# Redesigning a nanobody against a TerD domain-containing protein

The target is a TerD domain-containing protein from unclassified Eubacteriales, and the sequence used may be one domain of a longer protein. TerD domains take their name from bacterial tellurium resistance proteins.

Target sequence: MGKQLIKGEKIDINKINGHSNKFVIDITCKSDNENTFDIDAFICVCETNNRISKKGIIFYNNPESTEKSIWFEDGCADNIEKKKEFDIDLNSVPANISKLIIGYSIYKSKNNLDKQMLVNIKLRLINSIMQEEVFSMDIQSDIIVNNVGVIGEIYKYKEFWKFNAIEYNSTSDLISTIKILYNIEVY

The binder is a nanobody, a single antibody domain that reaches its target mainly through three loops, CDR1 to CDR3. Residues are numbered sequentially along each chain.

Starting nanobody: QVQLVESGGGLVQAGGSLRLSCAASGILSSSQIVGWYRQAPGKERELVAGIILDEGITYYADSVKGRFTISRDNAKNTVYLQMNSLKPEDTAVYYCAANGPRSLRYFYWGQGTQVTVSS

Co-folded model of the target and the binder:
């Protein structure tokens, strides 16, 4: 069983992941009832000049980063649980990239827009050799309208990649949320 | 499609040594992960040793630590498992596996090589 992270914690990914910069991130989202919802998970590739290109947003409709360091795949889903997966090789991330921002957008069906909806979101980092959880982070979100969240970020500190647990929730769209939280240009 | 072929299995007395080879039909990328797994009759397949080729990072199961060594041939697309101080409980079919070019989760498997350790 891996380490449980909470908001504000930072961890050296390489050290806790057996000194490897290769891993899987999975994101599971569960609702508290049978109401239908959609989730989009994303990773924003942030440049050292504090910019994110639209090509640098990795999600279902842009599933592979240009340099092939990040690959998205939909996992198994049923009416209650959705799963999204990212394969990440930090050794392939270009030198002009300073961080990877990991988040989600949740959409309720039109018939449920006025109803309270509680969702539980779990991020796990999984070791690629052992296929075992290294750490996890749990977020509970109360969603009334469409919602965007930032779970955390993977950032380069000196020569090491670290994870910062953030847990930020927004009623704005993805781009507005990232601009507000990071004061960053999206182009 | 990468094909993996194991060789070097056989019958050996307890305390002996064997060296298994995993030869890839295509080029193993430096970014790939290669693992040796084993399966004894009636048991689940288990990871024995693994190597991340570009990072040089190795993993060993506790049951083989200090006795087995995984290594690679930089000149060829071959990964080895040196097995020393063999015990009867090491008897199993040994499989080589490597991940595909787009996945850290899905592995391609060889057909396996039998290792039998007699007392």
């Amino acid at each position: 069983m891996g380490k449980q992270l909470i908001k504000g914690e930072k961890i050296d990914i390489n050290k806790i992941n057996g000194h490897s910069n290769k891993f899987v991130i999975d994101i599971t989202c569960k609702s508290d009832n049978e109401n239908t919802f959609d989730i989009d998970a994303f990773i924003c590739v942030c440049e050292t000049n504090n910019r994110i290109s639209k090509k640098g947003i990795i999600f279902y409709n842009n599933p592979e980063s240009t340099e092939k360091s990040i690959w998205f795949e939909d996992g198994c889903a049923d009416n209650i649980e959705k799963k999204k997966e990212f394969d990440i090789d930090l050794n392939s991330v270009p030198a002009n990239i300073s961080k990877l921002i990991i988040g989600y957008s949740i959409y309720k069906s039109k018939n449920n827009l006025d109803k309270q909806m509680l969702v539980n979101i779990k991020l796990r980092l999984i070791n690629s050799i052992m296929q075992e959880e290294v750490f996890s982070m749990d977020i509970q979100s109360d969603i009334i309208v469409n919602n965007v969240g930032v779970i955390g970020e993977i950032y380069k500190y000196k020569e090491f990649w670290k994870f910062n647990a953030i847990e930020y929730n927004s009623t704005s769209d993805l781009i507005s949320t990232i601009k507000i939280l990071y004061n960053i240009e999206v182009y | 499609q990468v094909q993996l072929v194991e060789s070097g299995g056989g019958l050996v007395q307890a305390g002996g040594s064997l060296r298994l080879s995993c030869a890839a039909s295509g080029i193993l990328s430096s970014s790939q992960i290669v693992g040796w797994y084993r399966q004894a009759p009636g048991k689940e397949r288990e990871l024995v040793a693994g190597i991340i080729l570009d990072e040089g990072i190795t993993y060993y199961a506790d049951s083989v630590k200090g006795r087995f060594t995984i290594s690679r041939d930089n000149a060829k697309n071959t990964v080895y498992l040196q097995m020393n101080s063999l015990k009867p409980e090491d008897t199993a079919v040994y499989y080589c596996a490597a991940n595909g070019p787009r996945s850290l989760r899905y592995f391609y498997w060889g057909q396996g090589t039998q290792v039998t350790v007699s007392s």

All the structures here, and every effect on binding, come from a structure prediction model; none was measured in a laboratory.

The modelled site is a patch of β-strands edged by loops. On the strands, target K22, F23 and V24 lie near a strongly acidic group: E73, E85, D87 and D89. One bordering loop runs from G18 to N21, and another, S128 to Q131, offers the greasy side chains of I129 and M130.

In the starting model, CDR2 covers the loops and K22. Binder D54 forms a salt bridge with target K22, E55 hydrogen-bonds to S20, N21 and N91, and I52, I57 and Y59 supply nonpolar and aromatic contacts. In CDR3, L104 lies against K22, F23 and D87, while R105 forms salt bridges with E73, E85 and D87.

## L53I and L104N

This design changed two leucines, L53 in CDR2 and L104 in CDR3, and is predicted to bind more tightly than the start. Residue 53 had no steady target contact before or after. L104 had rested on target K22, F23 and D87; N104 kept only F23 but added side-chain hydrogen bonds to the backbone of F23 and I88. The backbone bonds from position 104 to D87 and Q131 survived, though R105 lost its salt bridges with E73 and D87. A polar side chain probably suits the exposed strand backbone, but the two mutations were not separated. Both were carried forward in the new parent.

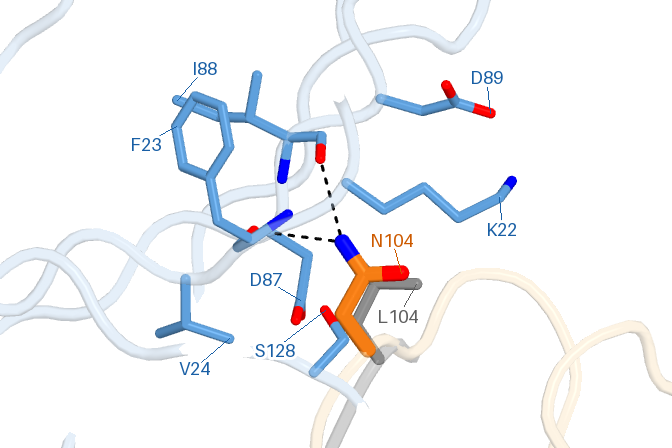
Close-up of L104N, with the old side chain gray, the new one orange and target residues K22, F23, V24, D87, I88, D89 and S128 blue. In every panel, a dashed line is a polar contact in that particular model; the description keeps to bonds found in a majority of the models.

## I33V and R105Y

I33V in CDR1 and R105Y in CDR3 were tried together, and the pair is predicted to bind far more weakly than the parent. V33 still touched target S128 and also reached I129. R105 had contacted V24 and E85 and held a salt bridge with E85; Y105 kept a hydrogen bond to E85 but lost the positive charge and the V24 contact. Loss of that charge beside an acidic patch is a likely factor, though I33V cannot be cleared of blame. The parent stayed.

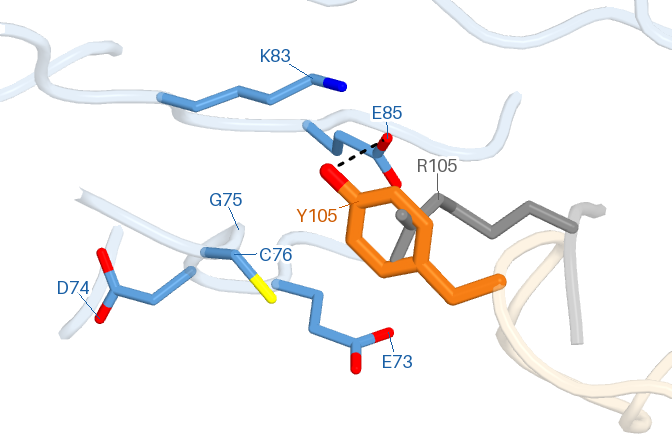
Close-up of R105Y, with the old binder laid onto the new pose and target residues E73, D74, G75, C76, K83 and E85 drawn.

## D54G

With D54G, in CDR2, the modelled interface deteriorates sharply. D54 had paired with target K22, despite sitting near the like-charged D89, and G54 made no steady contact. Binder S31, I33 and N104 all picked up new contacts with K22, yet E55 lost its packing there. The simplest reading is that these neighbours did not make up for the missing negative charge. The mutation was dropped.

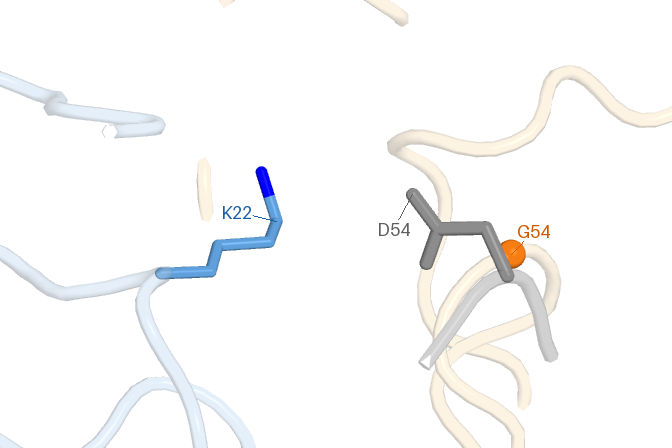
Close-up of D54G, with target residue K22 drawn.

## I57Q

The CDR2 mutation I57Q is expected to hurt binding badly. I57 had lain against target H19 and S20, and Q57 kept only H19. Elsewhere I33 gained I129 and N104 gained S128, while N104 lost its packing on F23. Glutamine is polar where isoleucine was greasy, which probably costs nonpolar contact at this edge. The parent was unchanged.

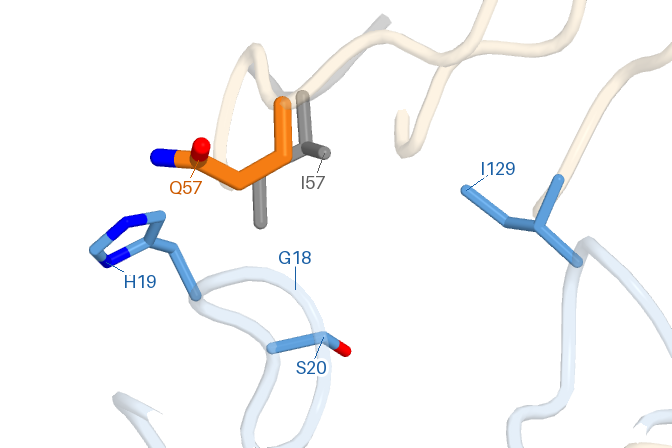
Close-up of I57Q, with target residues G18, H19, S20 and I129 drawn.

## G50Y

G50Y placed a large aromatic ring at the start of CDR2, and it is predicted to destabilize the complex severely. G50 had come only marginally near target I129. Y50 contacted I129 firmly, but binder L47 and Y59 both lost their own contacts with that residue. The ring probably took up room that its neighbours were already using well. This design was not kept.

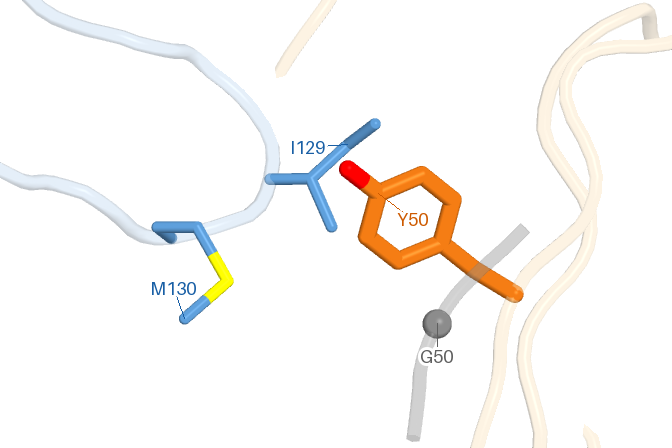
Close-up of G50Y, with target residues I129 and M130 drawn.

## D54L

A second mutation at this CDR2 position, D54L, is predicted to bind far more weakly than the parent. The model did not settle on a trustworthy placement for L54, so its new contacts cannot be read. What is certain is that leucine cannot replace the charge that D54 offered to target K22, which fits the similar result with glycine. D54 remained in the parent.

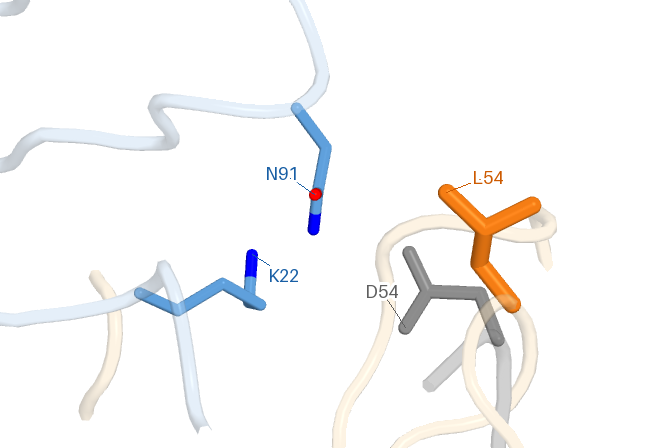
Close-up of D54L, with target residues K22 and N91 drawn.

## D54S and N104R

This design joined D54S in CDR2 to N104R in CDR3, and together they are expected to hurt binding greatly. S54 made only slight contact with target K22, in place of a salt bridge. R104 touched D87 but brought a positive charge close to K22, and the hydrogen bonds of N104 to F23, I88, D87 and Q131 disappeared. Charge is the probable theme at both positions: one attraction to K22 removed and one repulsion added. Their shares cannot be divided, and neither was kept.

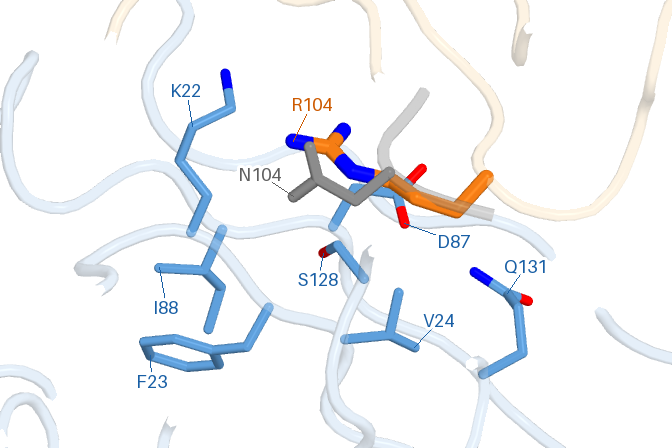
Close-up of N104R, with target residues K22, F23, V24, D87, I88, S128 and Q131 drawn.

## I52L

I52L, in CDR2, is predicted to weaken binding, though less drastically than the designs just described. I52 had touched both target K22 and I129; L52 kept I129 and lost K22. Leucine is as greasy as isoleucine but differently branched, so shape rather than polarity is the likelier issue. Isoleucine stayed.

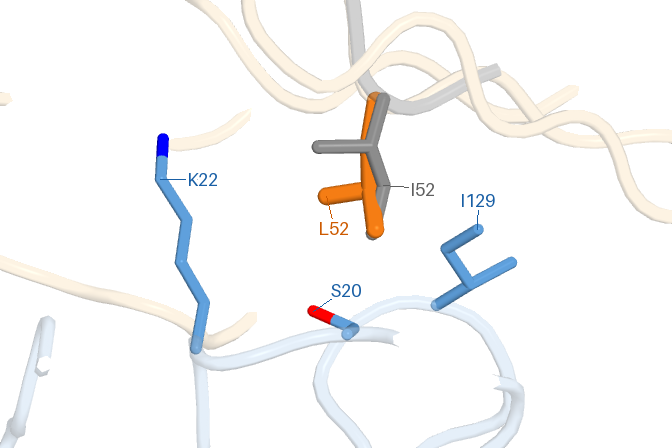
Close-up of I52L, with target residues S20, K22 and I129 drawn.

## I57A

I57A trimmed the CDR2 side chain that had earlier been changed to glutamine, and the modelled interface deteriorates. A57 was left with faint contacts to target G18, H19 and I129, where I57 had rested on H19 and S20. I33 and N104 shifted much as they had with I57Q. Alanine remains nonpolar but is small, so the loss probably reflects missing bulk. The parent was retained.

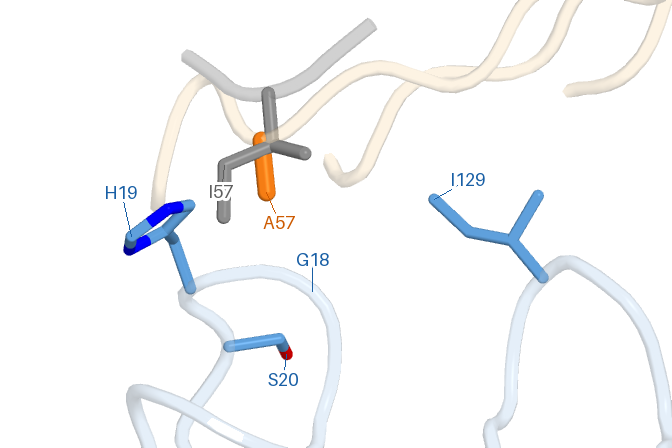
Close-up of I57A, with target residues G18, H19, S20 and I129 drawn.

## N104L and Y106N

Here two CDR3 residues changed, N104L and Y106N, and predicted binding stayed about level with the parent. L104 lost the side-chain hydrogen bonds to F23 and I88 but spread over target K22, F23, D87 and S128, keeping the backbone bonds to D87 and Q131. Y106 had touched E73, and N106 touched nothing steadily. Broader nonpolar contact may have offset the lost polar bonds, but the paired changes leave that open. With no gain, neither was carried forward.

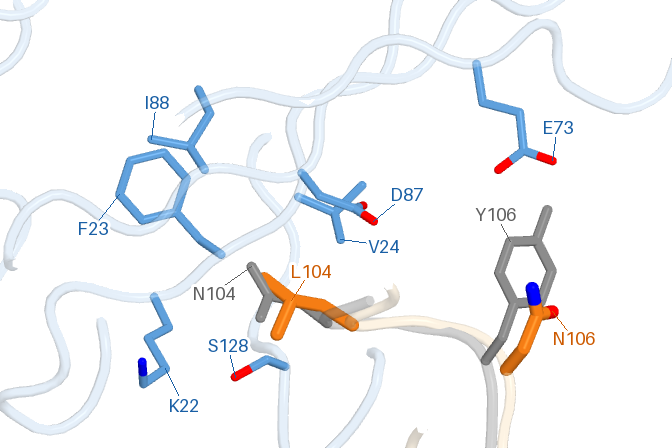
Close-up of N104L and Y106N, with target residues K22, F23, V24, E73, D87, I88 and S128 drawn.

## L28I and N104Q

L28I in CDR1 and N104Q in CDR3 went in together, and the design is predicted to bind more tightly than the parent. Residue 28 made no steady target contact in either form. Q104 kept every hydrogen bond of N104, added one to target S128, and extended its packing from F23 to K22, D87 and S128. The longer amide side chain plausibly combines polarity with reach, although L28I was not tested apart from it. Both mutations entered the new parent.

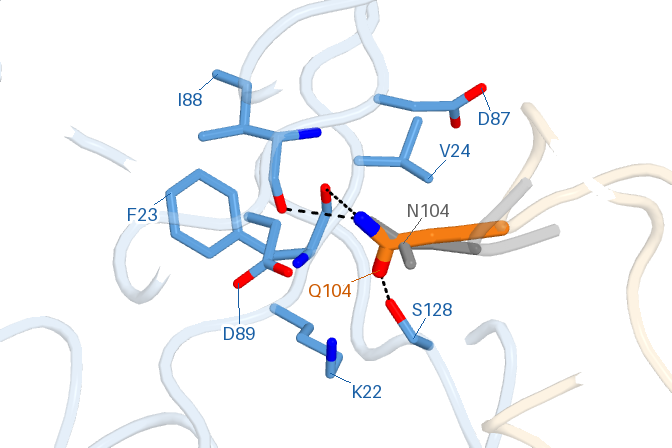
Close-up of N104Q, with target residues K22, F23, V24, D87, I88, D89 and S128 drawn.

## E55S and I57Q

Two neighbouring CDR2 positions changed in this design, E55S and I57Q, and the complex is predicted to be strongly destabilized. E55 had hydrogen-bonded to target S20, N21 and N91 and packed on S20 and K22; S55 held none of these. Q57 gained a hydrogen bond to the backbone of H19 but lost the packing of I57. Serine is shorter and uncharged, which probably explains the lost E55 network. I57Q had already done badly alone, so the share due to E55S is unknown. The parent stood.

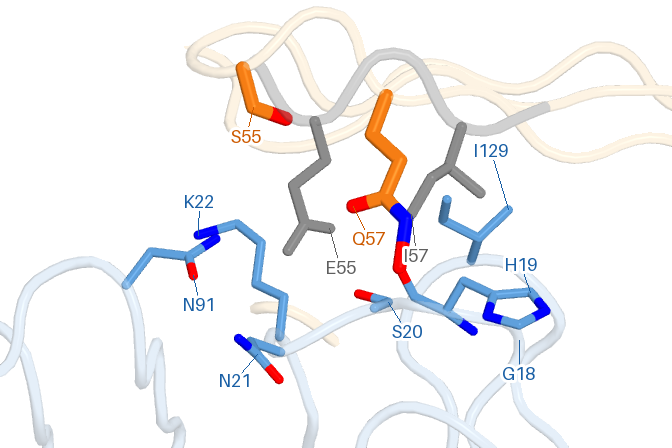
Close-up of I57Q and E55S, with target residues G18, H19, S20, N21, K22, N91 and I129 drawn.

## F107Y

F107Y, a single mutation late in CDR3, is predicted to stabilize the complex. F107 had only grazed target S128 and Q131, and Y107 made no steady contact at all. The changes lay nearby: R105 gained a hydrogen bond to Q131, Y106 gained one to the backbone of I129, and Q104 gave up its side-chain bonds to the backbone of F23 and I88. The benefit may therefore be indirect, but the contacts do not show how the added hydroxyl would cause it. Y107 became part of the new parent.

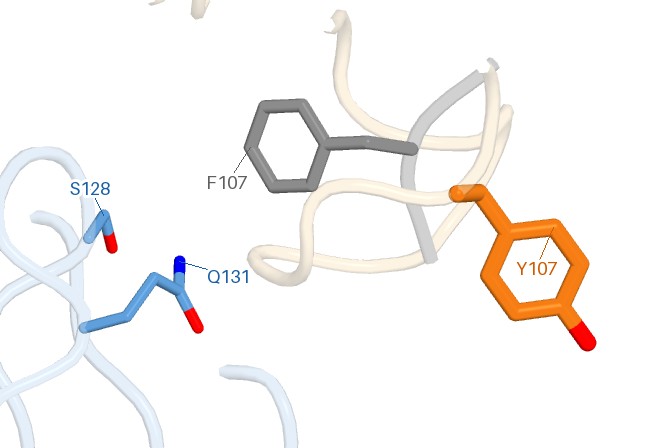
Close-up of F107Y, with target residues S128 and Q131 drawn.

## Q104L and Y106T

Q104L and Y106T, both in CDR3, are together expected to hurt binding severely. L104 kept the backbone bonds to target D87 and Q131 but lost the side-chain bond to S128. T106 lost everything Y106 had provided: packing on I129 and Q131 and the hydrogen bond to the I129 backbone. R105 regained a salt bridge with E73, evidently without rescuing the design. Losing a large aromatic side chain is a plausible cause, but the two mutations cannot be untangled. The parent held.

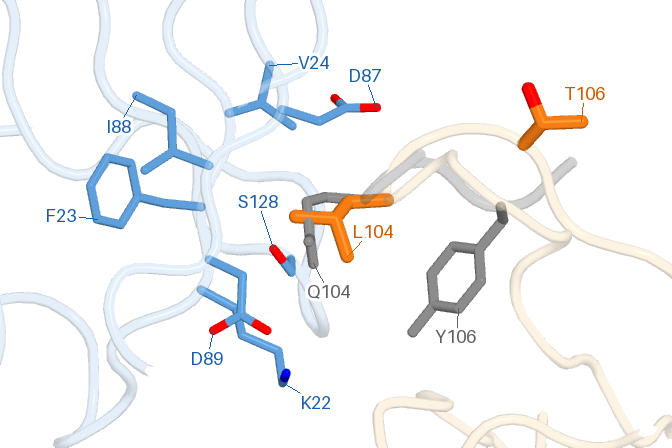
Close-up of Q104L and Y106T, with target residues K22, F23, V24, D87, I88, D89 and S128 drawn.

## D54S and S103G

This design combined D54S in CDR2 with S103G in CDR3, and it is predicted to bind more weakly than the parent. S54 again made only slight contact with target K22. Residue 103 was a marginal neighbour of the target in both forms. Q104 recovered its bonds to the backbone of F23 and I88, but I57 lost S20 and R105 lost V24. The missing salt bridge to K22 is the likeliest cost, with some doubt because S103G came along. Neither mutation was kept.

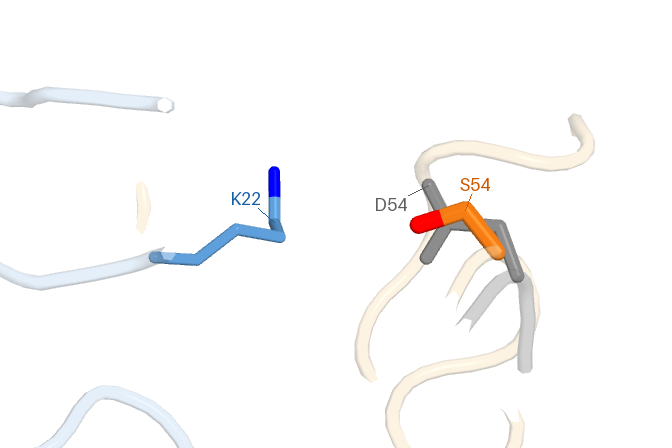
Close-up of D54S, with target residue K22 drawn.

## I51V

I51V, in CDR2, left predicted binding essentially unchanged. Both side chains came only marginally near target I129, and I33 gained a contact with that residue. Valine and isoleucine are similarly greasy, so little difference is unsurprising at a position that touches so little. The parent remained as it was.

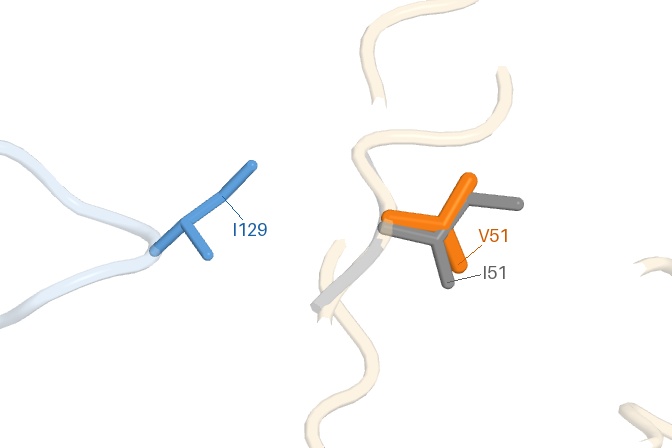
Close-up of I51V, with target residue I129 drawn.

## The final design

The best design is the parent that emerged from F107Y. It carries L28I, L53I, L104Q and F107Y relative to the start, and is predicted to bind far more tightly than the starting nanobody.

Final nanobody: QVQLVESGGGLVQAGGSLRLSCAASGIISSSQIVGWYRQAPGKERELVAGIIIDEGITYYADSVKGRFTISRDNAKNTVYLQMNSLKPEDTAVYYCAANGPRSQRYYYWGQGTQVTVSS

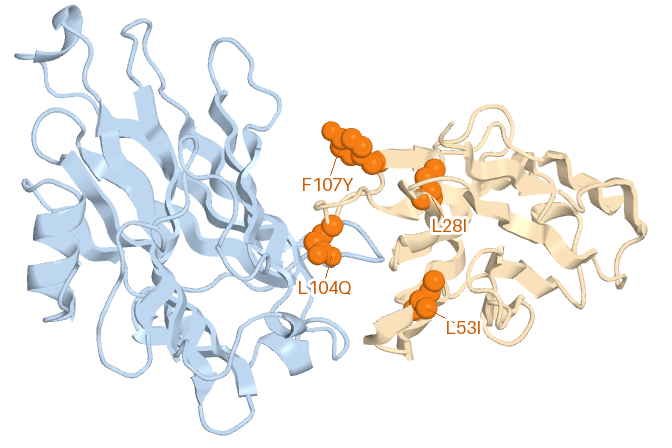
The whole final complex, with the target pale blue, the binder pale orange and the side chains that differ from the start shown as orange spheres.

## What this target wants from a binder

The predictions favor a negative charge at binder position 54, facing target K22. Glycine and leucine each did far worse there alone, and serine fared poorly in both of its pairings. Beside it, E55 appears valuable for its hydrogen bonds to S20, N21 and N91, though its only replacement came with a harmful partner.

Positions 52 and 57 favor isoleucine. Leucine at 52 lost ground, while at 57 alanine was too small and glutamine, despite its size, did worse still. Position 50 is best kept small, since tyrosine there cost L47 and Y59 their hold on I129.

In CDR3, position 104 favors a long, uncharged polar side chain that can reach K22, F23, D87 and S128. Glutamine sits in the best design, but every change at 104 had a companion, and leucine once matched asparagine. Arginine looks unwise so close to K22. Position 105 probably needs a positive charge facing the acidic strands, and Y106 seems worth keeping in the final setting; both lessons rest on paired mutations. Tyrosine at 107 helped by itself, for reasons the contacts leave unclear.

In short, the predictions favor matching K22 with an acid and the acidic patch with a base, keeping well-shaped greasy side chains in CDR2, and avoiding both lost charge at 54 and added bulk at 50.